# A nanobody against an MmcQ/YjbR family protein

The binder covers a patch of strands, loops and a little helix, rich in aromatic side chains, on a putative DNA-binding protein of the MmcQ/YjbR family from the Bacteroidota/Chlorobiota group. However plausible they seem, all structures and binding effects here are computed, not measured.

Target: MSVEEIQNICRQLPTVTEDIKWGHDLVFSVGEKMFCVVGLDQSPTTASFKVRDDEFEEISNSPGFKPAPYVARYKWVLIEDVNKMKKADWEKYLLQSYELVKNKLPLKVRK

Starting nanobody: EVQLVESGGGLVQAGGSLRLSCVASGIDFGLVFMAWYRQPPGNERDWVATIFGDRTYYADSVKGRFTVSRDNAKNTLYLQMNSLEPEDTATYYCWDVMLAIWGQGTLVTVSS

Here is the predicted structure of the unmutated complex.
Amino acid sequence: MSVEEIQNICRQLPTVTEDIKWGHDLVFSVGEKMFCVVGLDQSPTTASFKVRDDEFEEISNSPGFKPAPYVARYKWVLIEDVNKMKKADWEKYLLQSYELVKNKLPLKVRK
Amino acid sequence: EVQLVESGGGLVQAGGSLRLSCVASGIDFGLVFMAWYRQPPGNERDWVATIFGDRTYYADSVKGRFTVSRDNAKNTLYLQMNSLEPEDTATYYCWDVMLAIWGQGTLVTVSS
């Protein structure tokens, strides 16, 4: 899975912004909150994204995955090589991460 | 509730130094993914520096002059600014990357 293919998937989602942040990471956001981070300065290229609470333990312990450093409490996982996952799985997880992040915006505002 | 409060801004002569602070409240697990931004008068916010765990990153315009650091015991993020130039004049904001929360800002004015 290339960086360009990840970009193409994310660009199809409504209101997504795309930036290079801190000089090194390609970051996709909705409503100023990140939902996917691509480590462009890593070899092989890595990526991190949010997963559901009920699948975090299983995915983060799967071969080629780990809890995202420092942000695992937000249920983010890191894939150590973007080529280790098929396009169909990328489409599923990127949409899921986007929706998880977007849906929390209304809950965070409500008090 | 989570709040970020910046302080330490002021008026300083070119070549001088300032240390900015950002005190966080309502956060239990430390300031692991934080950033400093600045907004020059009449311009957009520009990224200055980021701290992620034990890694730090800097904009080219401040690299070698500014240092971001953190004191976990005080829940405080710092920006040490040395060799200040008039172009560093701006309101400086801290930002929690994961929560997407801004502080209210502290004004730094560098006179020539």

Numbering runs sequentially along each chain, without an antibody scheme. Every change is made in the binder and compared with the template, the best design so far.

## The three binding loops

Q: In CDR2, D54 hydrogen-bonds to target Y70. What does D54R do in trial 1?

A: Predicted affinity decreases, and the complex cannot be modelled reliably. Arginine is long and positive, and probably cannot replace aspartate as an acceptor for the tyrosine's hydrogen bond.

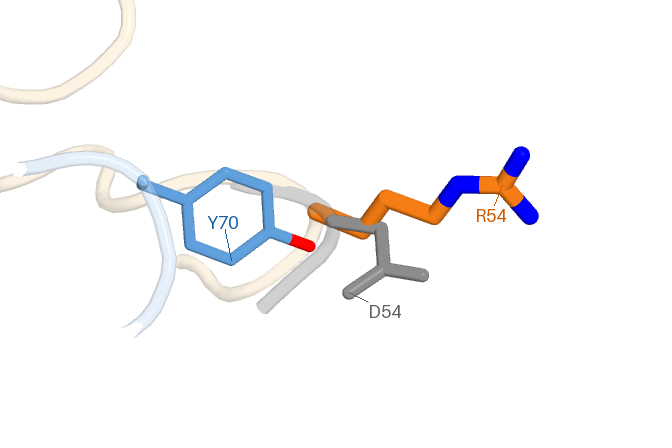
D54R beside target Y70, with the old side chain gray, the new one orange and the target's residues blue. Dashes in these pictures mark polar contacts in a single prediction; the text goes by what most predictions agree on, which may be fewer bonds.

Q: V97 in CDR3 rests against target M34. How does V97I fare in trial 2?

A: It scores far below the template, with no dependable binding position. The change adds only one carbon, which suggests a tight space.

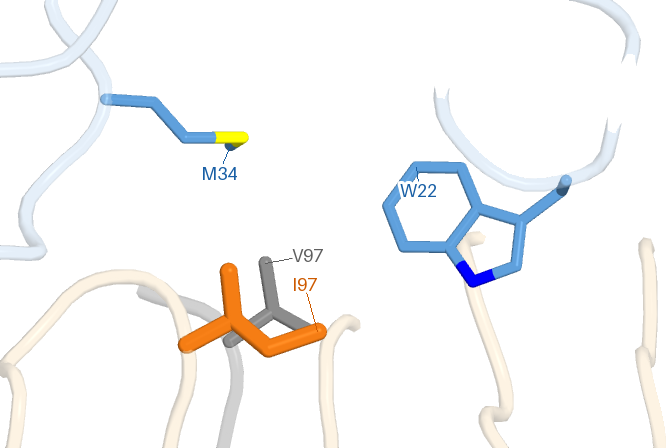
V97I with target W22 and M34.

Q: Trial 3 makes V32E in CDR1, where valine only grazes target Y70. What follows?

A: The variant is a better predicted binder and becomes the template. E32 lies against Y70, and binder F33 gains contact with target V71. Glutamate's longer reach probably helps, and its charge may suit nearby target R73.

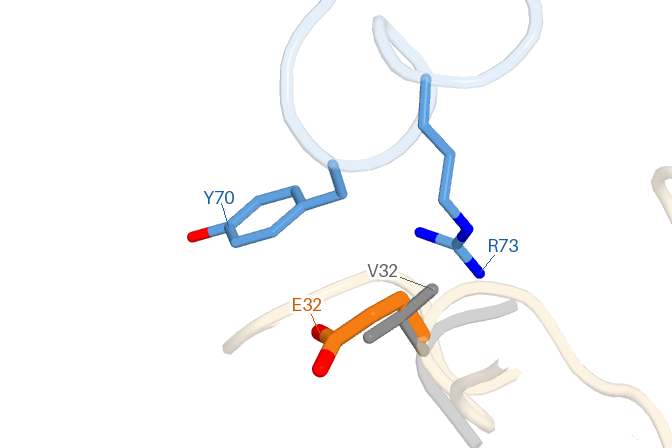
V32E with target Y70 and R73.

Q: F33 in CDR1 contacts target W22, M34 and V71. What comes of F33Y in trial 4?

A: Predicted affinity increases, and the change is kept. Y33 gives up V71 but still packs against W22 and M34, and it hydrogen-bonds to W22, which binder A35 now also touches. The hydroxyl seems to add a useful bond in this setting while preserving the ring.

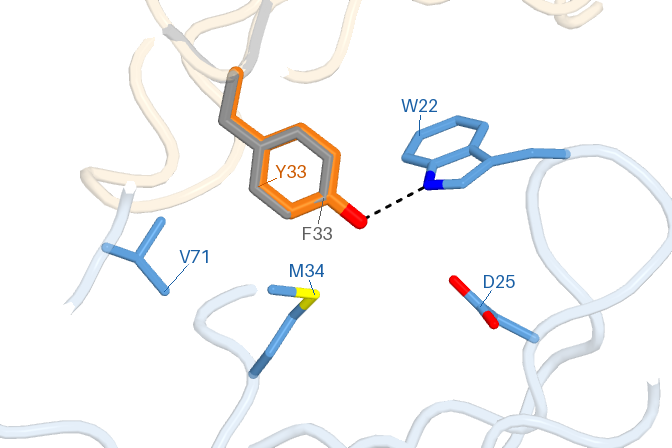
F33Y with target W22, M34 and V71.

Q: L99 in CDR3 brushes target K33 and Y74. What is the effect of L99D in trial 5?

A: This design is expected to be a much weaker binder. D99 makes equally little contact, and binder A35 loses target W22. These small differences do not explain so large a drop.

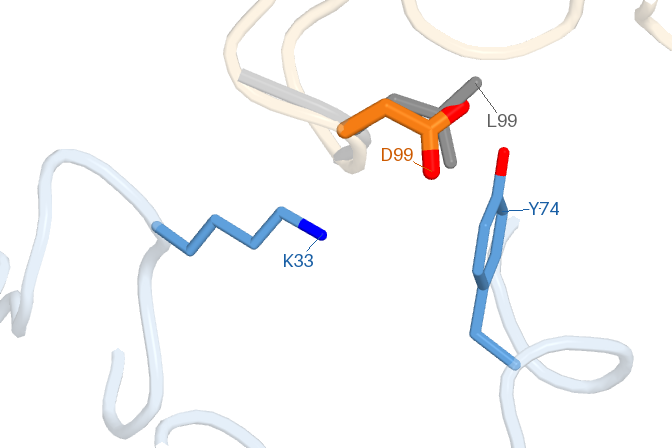
L99D with target K33 and Y74.

## Around target W22, Y70 and R73

Q: F29 in CDR1 lies against target R73 and Y74, and its backbone hydrogen-bonds to R73. How does F29E compare in trial 6?

A: It scores far below the template. E29 only skims target Y70, and the binder shifts: Y33 and A35 leave target W22, Y33 meets Y70, and F52 reaches W22 and target M34. An opposite charge apparently cannot replace a flat ring against R73.

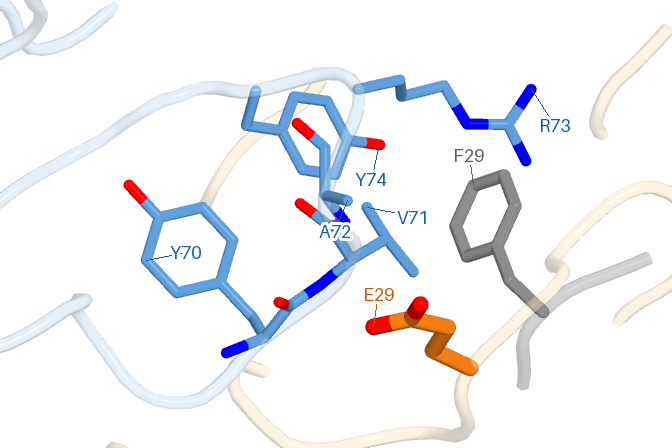
F29E with target Y70, R73 and Y74.

Q: Trial 7 makes Y57D in CDR2, where tyrosine leans on target W22 and H24. What happens?

A: Predicted affinity decreases sharply, and no reliable arrangement emerges. Aspartate is too small to cover both rings, and this template probably has nothing to offset the loss.

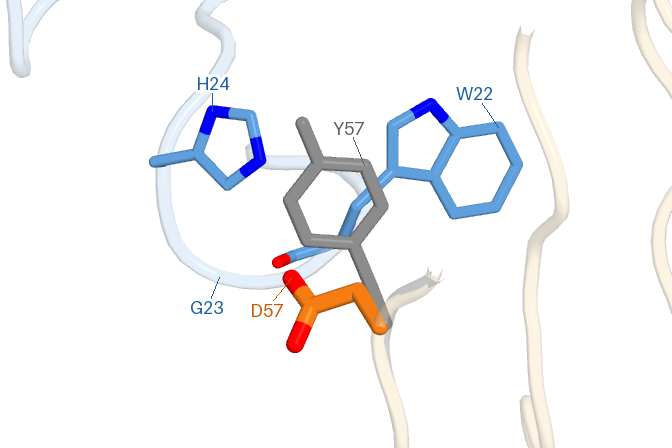
Y57D laid onto the earlier design's pose, with target W22 and H24.

Q: Trial 8 combines F29Y, Y33F and F52I. F29 holds target R73 and Y74, Y33 bonds to target W22 and packs on it and M34, and F52 touches target Y70. What is the result?

A: The combination is a much poorer predicted binder. Y29 keeps only its packing on R73, F33 loses the hydrogen bond but adds target V71, and I52 touches both W22 and Y70. Binder E32 loses Y70, and A35 loses W22. The scattered losses may add up, but no single change can be blamed.

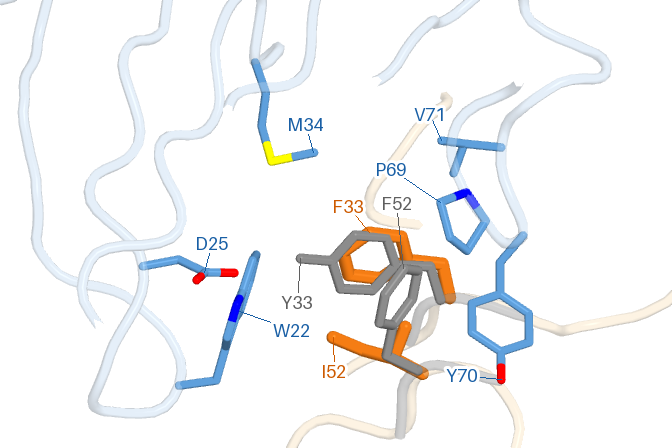
Y33F and F52I with target W22, M34, Y70 and V71.

Q: G30 is just within reach of target R73, while F52 packs on target Y70 and D54 now only grazes it. What do G30D, F52L and D54P do together in trial 9?

A: They score far below the template. D30 bonds to R73 through its backbone, and L52 and P54 both meet Y70. Binder E32 trades Y70 for a salt bridge with R73 and a hydrogen bond to target Y74, and binder Y33 gains target V71. However, F29 loses its hold on R73, which may outweigh the gains, although the three changes cannot be separated.

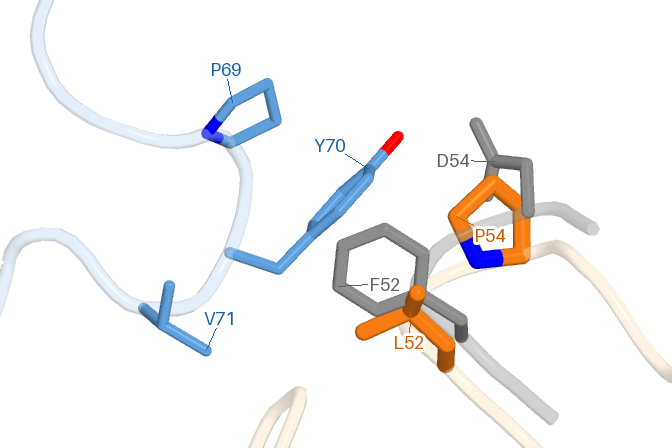
F52L and D54P with target P69, Y70 and V71.

Q: Binder E32 sits against target Y70. Where does E32R lead in trial 10?

A: The variant is expected to be a far weaker binder and has no trustworthy pose. A bulky positive group may be repelled by target R73, consistent with glutamate's advantage here.

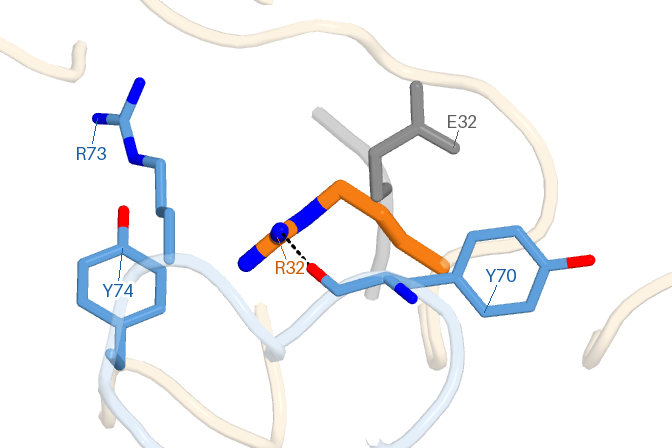
E32R with target Y70, R73 and Y74.

Q: Trial 11 makes F29L, replacing the ring that lies on target R73 and Y74. How does it fare?

A: Predicted affinity decreases greatly, leaving the complex uncertain. Both leucine and glutamate fall short here, so an aromatic face probably matters more than hydrophobicity alone.

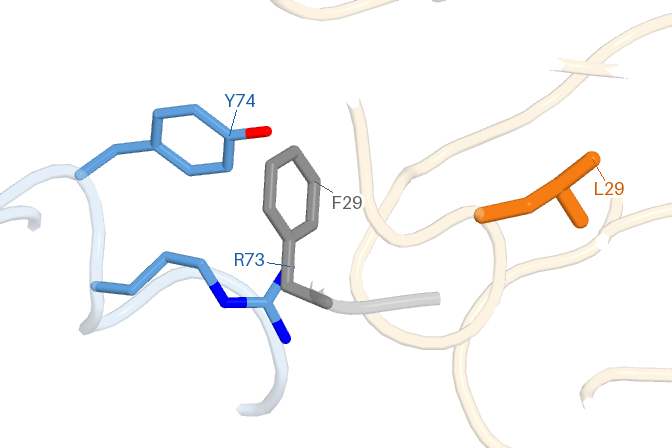
F29L laid onto the earlier design's pose, with target R73 and Y74.

## Across the patch from target H24 to Y74

Q: Trial 12 combines Y33F, Y57D and L99D. Y33 bonds to target W22 and contacts M34, Y57 covers target W22 and H24, and L99 brushes target K33 and Y74. What happens?

A: The design scores above the template and replaces it, although each aspartate alone scores far below. F33 keeps its packing without the hydrogen bond, and binder A35 loses W22. D57 hydrogen-bonds to H24, while D99 bonds to and rests on Y74. Binder R55, itself unchanged, now packs on and hydrogen-bonds to H24 and forms a salt bridge with target D41. The changes may jointly let these polar contacts form, so none earns the credit alone.

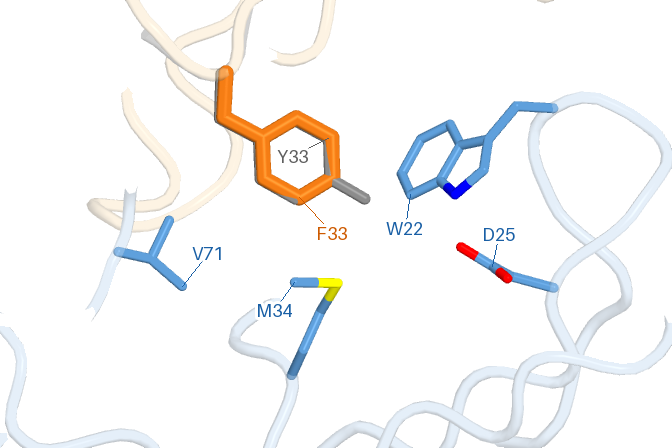
Y33F with target W22, M34 and V71.

Q: R55 in CDR2 engages target H24 and D41. What does R55D do in trial 13?

A: It gives a much poorer predicted binder. D55 makes no lasting contact with the target, probably because it is too short and shares the charge of D41.

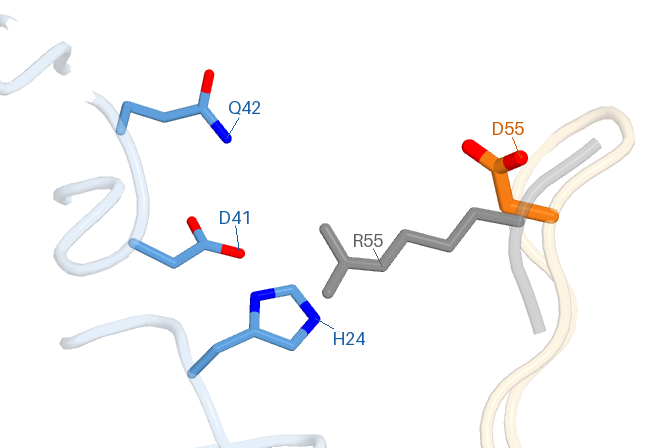
R55D with target H24, D41 and Q42.

Q: D99 packs against and hydrogen-bonds to target Y74. How does D99E compare in trial 14?

A: Predicted affinity is essentially unchanged, and the template keeps D99. E99 makes the same contacts, suggesting room for either length of acidic side chain.

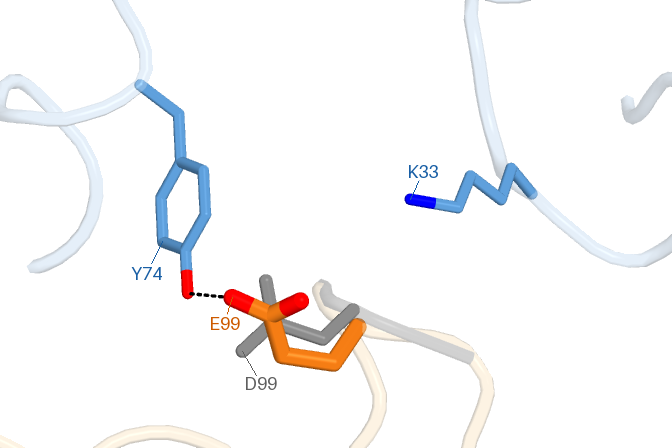
D99E with target K33 and Y74.

Q: Trial 15 makes D99I at the same contact with target Y74. What follows?

A: The variant scores far below the template and cannot be placed with confidence. Isoleucine's side chain cannot hydrogen-bond, and this template seems to rely on that bond, although earlier ones manage with leucine.

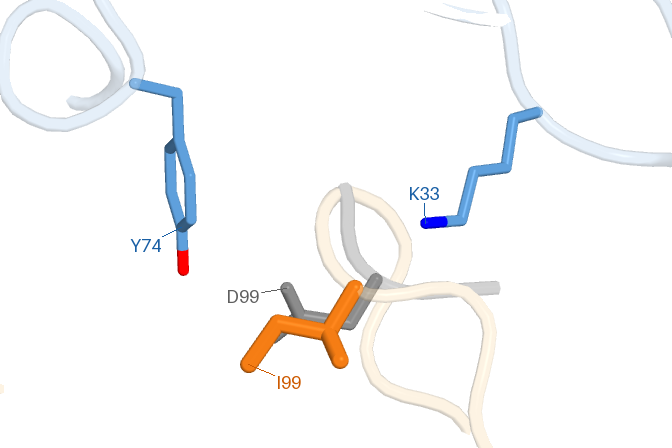
D99I with target K33 and Y74.

Q: V97 now touches both target W22 and M34. What is the effect of V97D in trial 16?

A: It is expected to be a much weaker binder, with no reliable pose. Burying a charge against these nonpolar groups is probably costly. Together with the isoleucine result, this points to a small hydrophobic space.

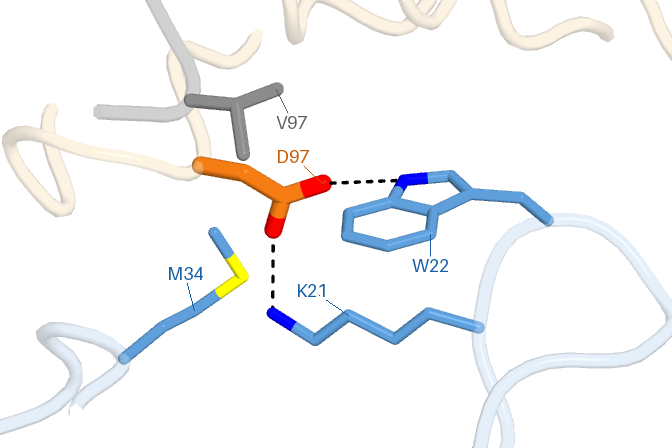
V97D with target K21, W22 and M34.

Q: F33 packs against target W22 and M34. What does F33Y do on the present template in trial 17?

A: It scores about level, so F33 stays. Y33 keeps the packing and hydrogen-bonds to W22, which binder A35, Y37 and D57 also touch. The contacts do not explain why the earlier benefit disappears. The tie does suggest that the gain in trial 12 comes mainly from the two aspartates together.

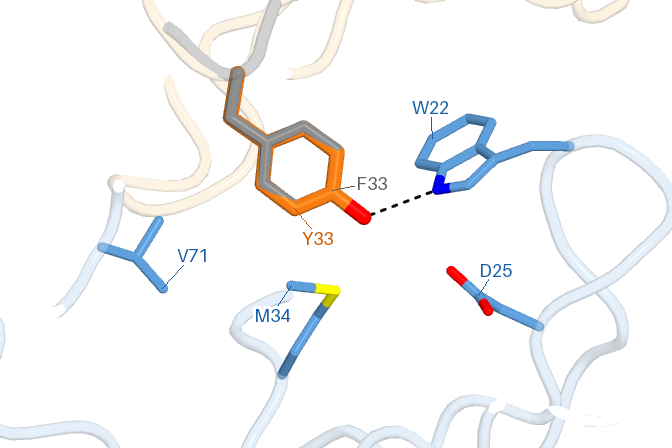
F33Y with target W22, M34 and V71.

## The whole interface

The best design comes from trial 12 and differs from the start by V32E, Y57D and L99D. It is a far better predicted binder, with a confidently modelled interface.

Final nanobody: EVQLVESGGGLVQAGGSLRLSCVASGIDFGLEFMAWYRQPPGNERDWVATIFGDRTDYADSVKGRFTVSRDNAKNTLYLQMNSLEPEDTATYYCWDVMDAIWGQGTLVTVSS

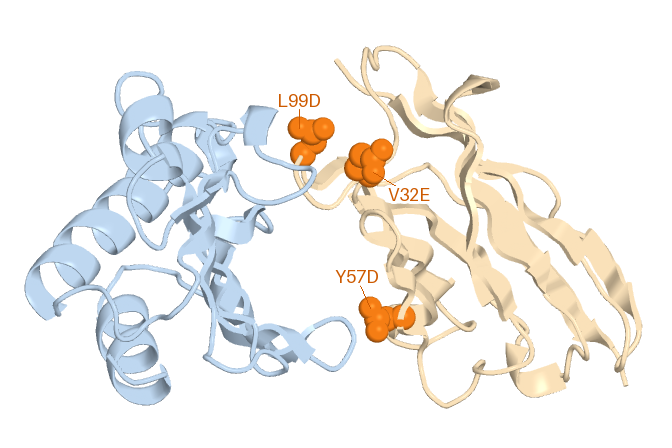
The final complex, with the target pale blue, the binder pale orange and the side chains that differ from the start as orange spheres.

The predictions favor a nonpolar center over target W22 and M34, with phenylalanine or tyrosine at binder position 33 and a compact valine at 97. They also favor phenylalanine at 29 against target R73, and glutamate at 32 beside target Y70. Binder W47 and T50 on target W22, F52 on Y70, and M98 on V71, Y74 and W76 complete the core, though none is tested alone.

At the edges, the predictions favor arginine at binder position 55 for target H24 and D41, aspartate at 57 for H24, and either acid at 99 for target Y74. The acids at 57 and 99 are favored only in combination. Changes to avoid are leucine or glutamate at 29, arginine at 32 or 54, aspartate at 55, extra bulk or charge at 97, and isoleucine in place of the acid at 99.